Designing a minibinder against a DUF86 domain-containing protein

The target, a DUF86 domain-containing protein from Phenylobacterium sp.: MTERDRSLLEDMRAFARDAVEFLGERDAADLLADKRTQYAVIRAVELVGEAASKVSADTRTSAPDLPWREAIGTRNILIHAYHELDLRLVVATVREHLPPLILRLNALLGDEPT

The starting minibinder, 78 residues long: SDEALKEFFAMVVKVFKEAKEKGFDDAEIEKKFDELMENMKKALSSEGLPEEEEKKEMAELEREGEEAKKELEEALAQ

A model of the two together, with the target as the first chain:
């Protein structure tokens, strides 16, 4: 694993943690009513996918347990994520998929603090 | 890989079933699912994977997405 790929993995973890923190206990209706928080959460999720998309194929192949397609694909779900259905997917993604992603990234990175 | 993708689509189906229960229109839900699939396929094709690996990953994405869409359509018909 290159130093660049390691830095990208650390970015993925940091952005995923940001998304979880920014969302807090809010639901989709809360995000619909609070555009500042909505944009912060969406951008953090987009940054996870953007960082994942830049990780080399060699590193992705060596870490097949990470959900690469899901991480990269969530970036594209969120283009124009202003519809309540989009926000419901955002909330579910942050709550159901990012915490397991963070745990897998901890294991891959040797559980280094950020 | 295949398990992570199944879990992702299970989440999508659950979210859209809940939206149906909240009164969202079936056509709107189906359109959003199709947009999700298109966006995921675009993301996959832009990853720069070796051609053979991309083909394998695309087939898996399409298979799991079709299964999820069938489950969703059955739920919407109820």
């Amino acid at each position: 694993m290159t130093e660049r790929d390691r830095s990208l993995l650390e970015d993925m973890r940091a952005f995923a943690r940001d998304a979880v923190e920014f969302l807090g206990e809010r639901d989709a209706a809360d995000l619909l009513a609070d555009k500042r928080t909505q944009y912060a959460v969406i951008r953090a999720v987009e940054l996870v996918g953007e960082a994942a998309s830049k990780v080399s194929a060699d590193t992705r192949t060596s870490a097949p347990d990470l959900p690469w397609r899901e991480a990269i694909g969530t970036r594209n779900i969120l283009i124009h994520a202003y519809h309540e259905l989009d926000l419901r997917l955002v909330v579910a993604t942050v709550r159901e998929h990012l915490p397991p992603l963070i745990l897998r990234l901890n294991a891959l990175l040797g559980d280094e603090p950020t | 890989s295949d398990e992570a993708l199944k879990e992702f689509f299970a989440m999508v189906v659950k979210v859209f079933k809940e939206a149906k229960e909240k009164g969202f229109d079936d056509a709107e839900i189906e359109k959003k699912f199709d947009e999700l699939m298109e966006n995921m396929k675009k993301a996959l094709s832009s990853e720069g994977l070796p051609e053979e690996e991309e083909k394998k990953e695309m087939a898996e994405l399409e298979r799991e997405g079709e299964e999820a869409k069938k489950e969703l359509e059955e739920a919407l018909a109820q």

The target's site is mostly helical. It offers nonpolar I77, L85, L89 and A92 among acidic E70, E84, D86 and E96 and basic R69 and R88. The binder meets it with three helices and a loop.

All structures and binding changes here are computed, and none is confirmed by measurement. Each candidate makes swaps in the current lead, the best binder so far, and is compared with it.

1. What do M11H and F24Y do, when M11 in helix 1 rests on target A92, T93, E96 and H97, and loop residue F24 on target H83, E84 and L85? Predicted affinity falls sharply, and no reliable binding arrangement emerges. Histidine may be too polar to replace methionine here, though the tyrosine could share the blame.

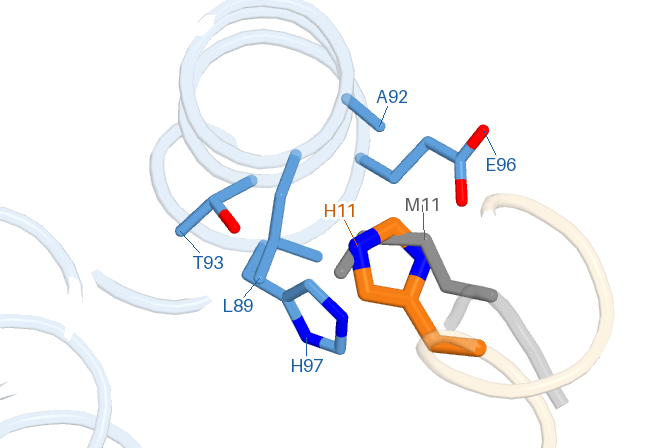
M11H beside L89, A92, T93, E96 and H97, with the old side chain gray, the new one orange and target residues blue. Each close-up shows one of several predicted models, with close polar atoms joined by dashes; the text follows the consensus of the predictions, so the two can differ.

2. A19 in helix 1 grazes target L85 and R88, and L44 in helix 2 leans on target R69, so what follows from A19V with L44V? The pair is predicted to weaken binding. V19 settles against both neighbours and V44 keeps its contact, but binder V12 loses target L89, and binder F24 and E28 lose target H83. Binder K22 also nears target R88, where like charges may repel.

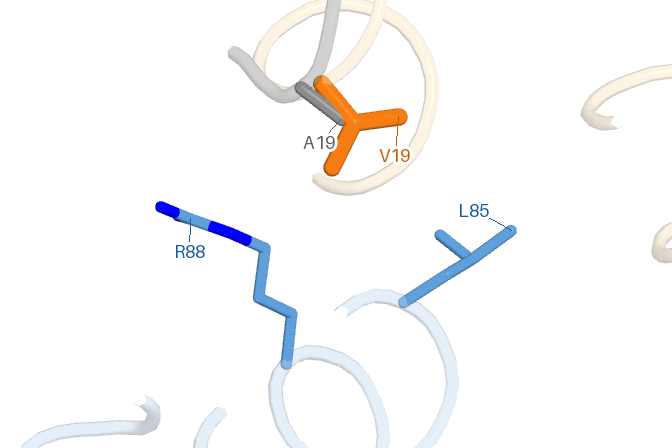
A19V beside target L85 and R88.

3. How about S1H, at a tip that skims target P64, R69 and E70, with V15D, where helix 1 meets target R88 and L89? Predicted affinity is much lower, and the binder cannot be placed with confidence. Burying a charge against leucine is a plausible cause, although neither swap is tested alone.

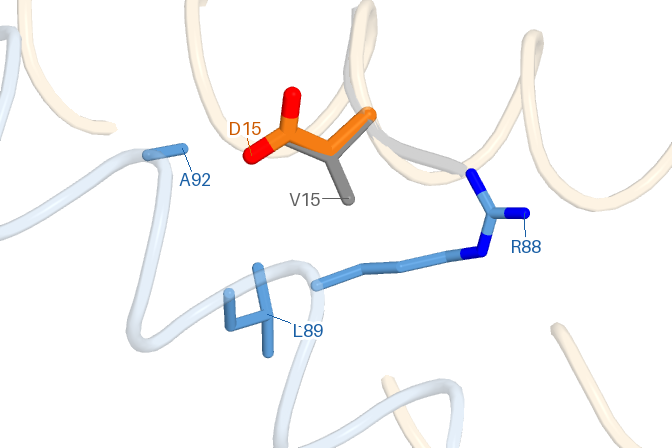
V15D, laid onto the earlier design's pose, with target R88, L89 and A92.

4. Binder K14 in helix 1 forms a salt bridge with target E96, while K42 in helix 2 has no lasting partner. Do K14R and K42E matter? They are predicted to improve binding, and both enter the current lead. R14 keeps the bridge, E42 stays unengaged, and contacts with target T93 and H83 lapse. Arginine's broad charged group may pair better, but the contacts do not explain the gain.

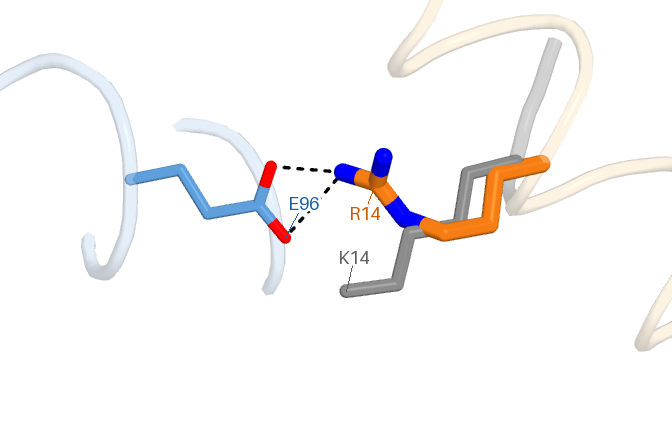
K14R beside target E96.

5. What if R14L and E60L put leucines where R14 pairs with target E96 and E60, in helix 3, with target R69? This is predicted to impair binding severely. Neither leucine holds a steady contact, so the cost probably comes from losing one or both salt bridges.

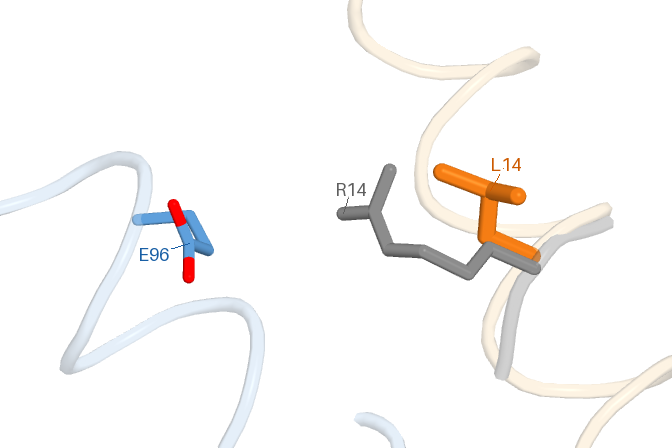
R14L beside target E96.

6. F16 in helix 1 lies against target L85 and L89, and E57 in helix 3 bridges to target R69. How do F16I and E57R fare? Predicted affinity falls steeply, leaving the complex's geometry uncertain. Isoleucine may cover the leucines less fully, and the new arginine may repel target R69.

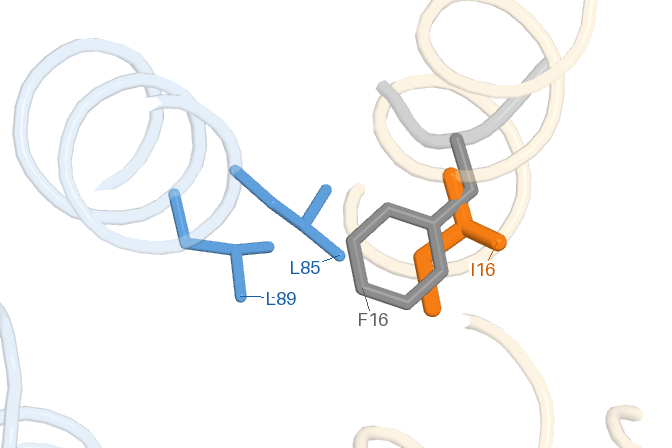
F16I beside target L85 and L89.

7. Within helix 1, L5 makes a backbone hydrogen bond to target E70, and V12 touches target L89. What comes of L5V with V12R? Predicted affinity is lower. R12 keeps its neighbour and hydrogen-bonds to target T93, but V5 loses the backbone bond and binder F8 leaves target I77. Those losses, or a charge in nonpolar surroundings, may outweigh the added contacts.

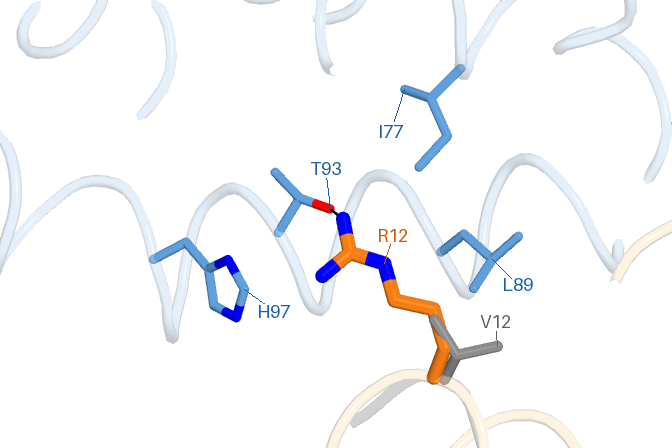
V12R among target I77, L89, T93 and H97.

8. Suppose A4Y enlarges a helix 1 residue touching target E70, while F24N shrinks the one on target E84 and L85: which way does binding go? Predicted affinity is about the same, and the current lead stays. Y4 still touches target E70, N24 only brushes target R88, and binder L5 loses its backbone bond. The ring at 24 may be dispensable, or the swaps may offset each other.

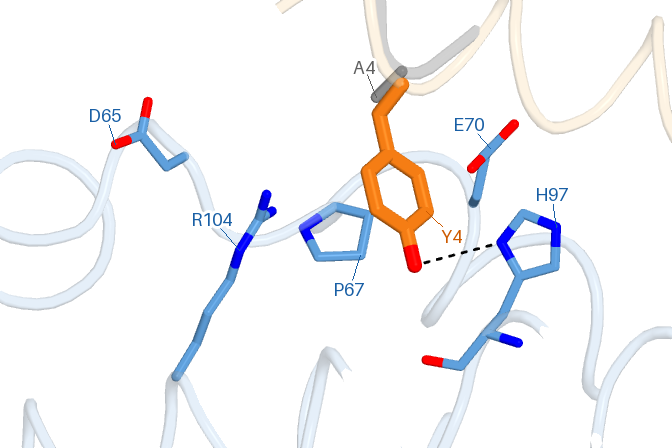
A4Y among target D65, P67, E70, H97 and R104.

9. In helix 2, E28 lightly touches target H83 and L85, and E47 skims target R60, R69 and I72. What does reversing both charges, with E28K and E47K, do? It is predicted to diminish binding. K28 merely grazes target L85, and K47 target I72. A lysine at 47 may be unwelcome near the target's arginines, though such faint contacts settle little.

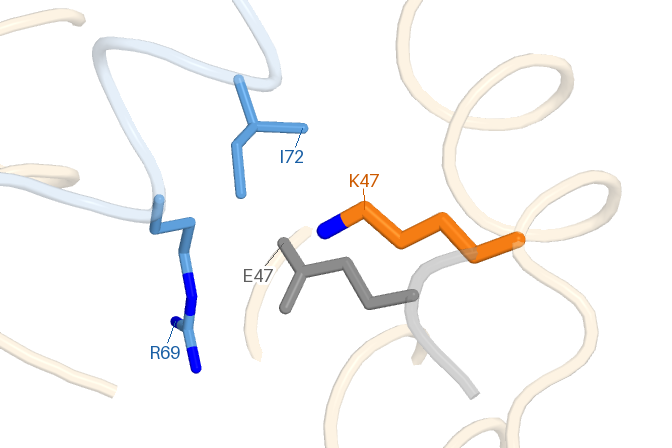
E47K beside target R69 and I72.

10. What about R14I, at the bridge to target E96, with L44F, where leucine now just reaches target R69? Predicted affinity is far lower, with no dependable model of the complex. As with leucine at 14, losing the charge is a likely cause, but the bulkier F44 may contribute.

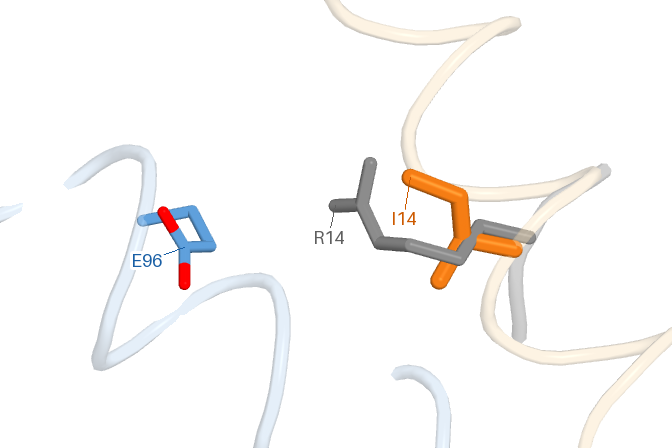
R14I beside target E96.

11. K32 in helix 2 forms a salt bridge with target D86, as binder E60 does with target R69. Where do K32L and E60D take us? Predicted affinity falls. D60 keeps its bridge, whereas L32 trades its own for contact with target L85. That loss, along with binder K22 approaching target R88, may outweigh renewed contacts with target H83.

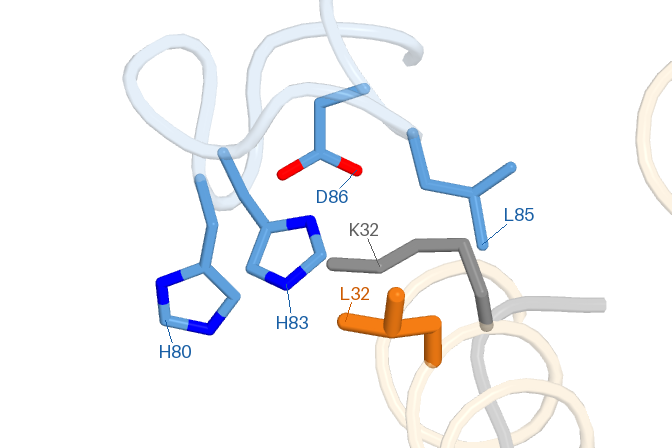
K32L among target H80, H83, L85 and D86.

12. How does the binder respond to F24Y, on target E84 and L85, with E57V, at a bridge to target R69? The swaps are predicted to weaken binding. Y24 hydrogen-bonds to target E84 and the L85 backbone, but V57 can only rest against target R69, and binder V12 loses target L89. The new bonds seemingly cannot repay those losses.

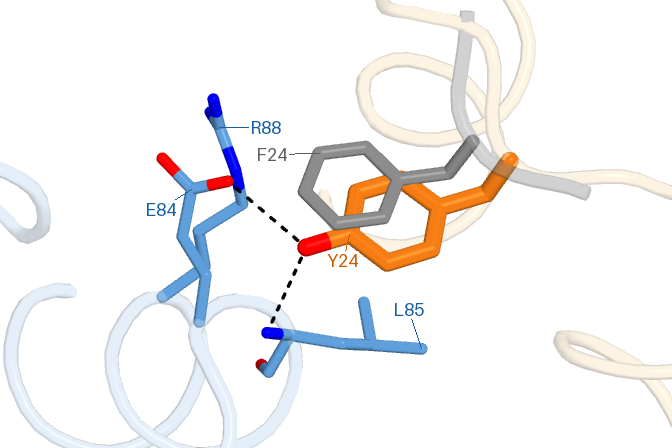
F24Y beside target E84, L85 and R88.

13. E7 in helix 1 hardly reaches target H97, while F24 covers target E84 and L85. What happens with E7R and F24K? Predicted affinity is lower. R7 stays peripheral, and K24 bridges to target E84 but no longer covers L85. With binder K22 close to target R88, this region may carry too much positive charge.

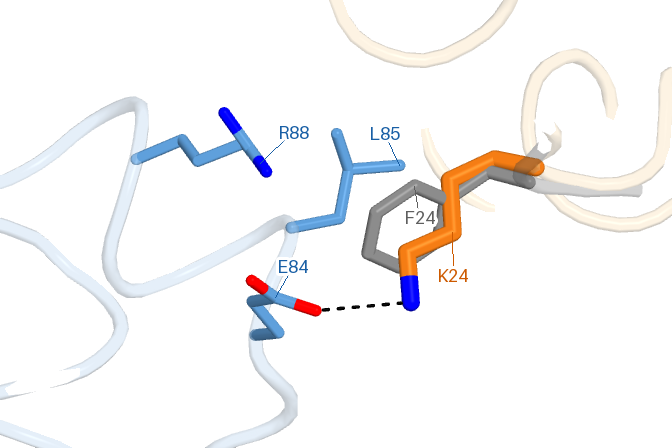
F24K beside target E84, L85 and R88.

14. What do A19T and A43V bring, given that A19 grazes target L85 and R88, and A43 in helix 2 sits on target N76? They are predicted to diminish binding greatly. T19 meets target L85, V43 keeps its neighbour, and binder K22 presses against target R88. Repulsion and the poor helix-forming tendency of beta-branched residues may contribute, but the contacts hardly explain so large a drop.

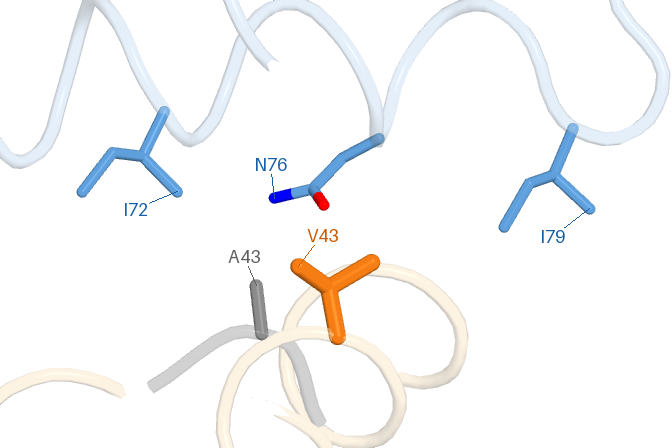
A43V beside target I72, N76 and I79.

15. With A4 against target E70 and E28 skimming target H83 and L85, what is the effect of A4N plus E28K? Predicted affinity rises, and both swaps join the current lead. N4 hydrogen-bonds to target R104 and the backbone of target D65 and L66, and rests on P67. K28 remains marginal and also appeared in candidate 9, so the asparagine's network is the likelier, though unisolated, explanation.

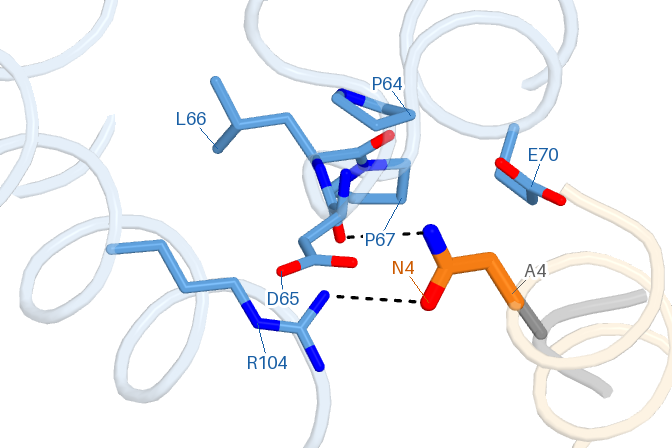
A4N among target P64, D65, L66, P67, E70 and R104.

16. Binder L5 lies against target E70, and N39 in helix 2 against target N76, each also making a backbone hydrogen bond. What if L5S and N39G trim both side chains? This is predicted to boost binding greatly, and the candidate becomes the current lead. Both backbone bonds survive, binder M40 reaches target E70, and binder A43 reaches target R69, although binder F8 leaves target H97. Either smaller residue, or both, may let the helices settle closer.

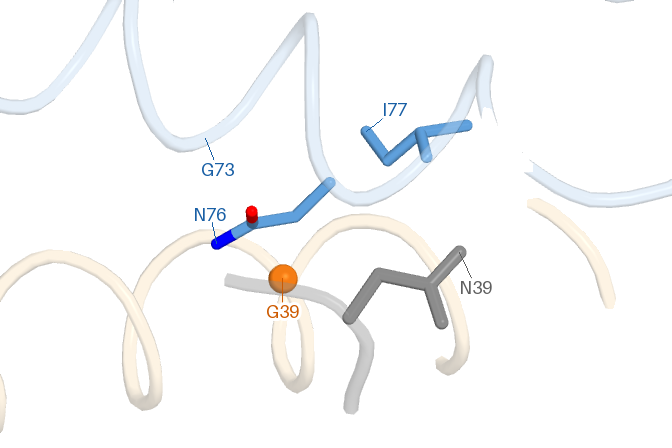
N39G beside target G73, N76 and I77.

The best design overall is candidate 16, which carries A4N, L5S, K14R, E28K, N39G and K42E and has a much higher predicted affinity than the start: SDENSKEFFAMVVRVFKEAKEKGFDDAKIEKKFDELMEGMKEALSSEGLPEEEEKKEMAELEREGEEAKKELEEALAQ

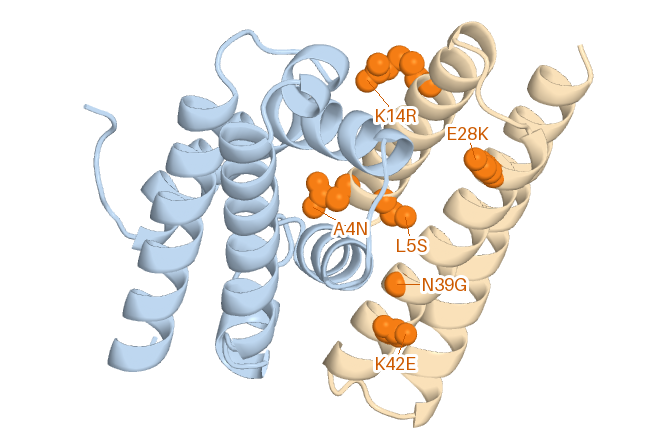
The whole final complex, with the target pale blue, the binder pale orange and side chains that differ from the start as orange spheres.

What, then, does this target want? The predictions favor nonpolar binder residues at 11, 12, 15 and 16 over target L85, L89 and A92, with binder L36 on target I77. Around them they favor complementary charges: binder R14 for target E96, binder K32 for target D86, and acidic binder residues near target R69, where E47 and E57 form the final bridges. They also favor asparagine at binder position 4, bonding to the target's loop, and small residues at 5 and 39, a pair tested only together.

The predictions argue against removing or reversing the salt bridges, putting charges on the nonpolar patch, placing beta-branched residues at binder positions 19 and 43, and bringing positive charge close to target R88. Because the swaps all come in pairs, each preference at a single position remains an inference.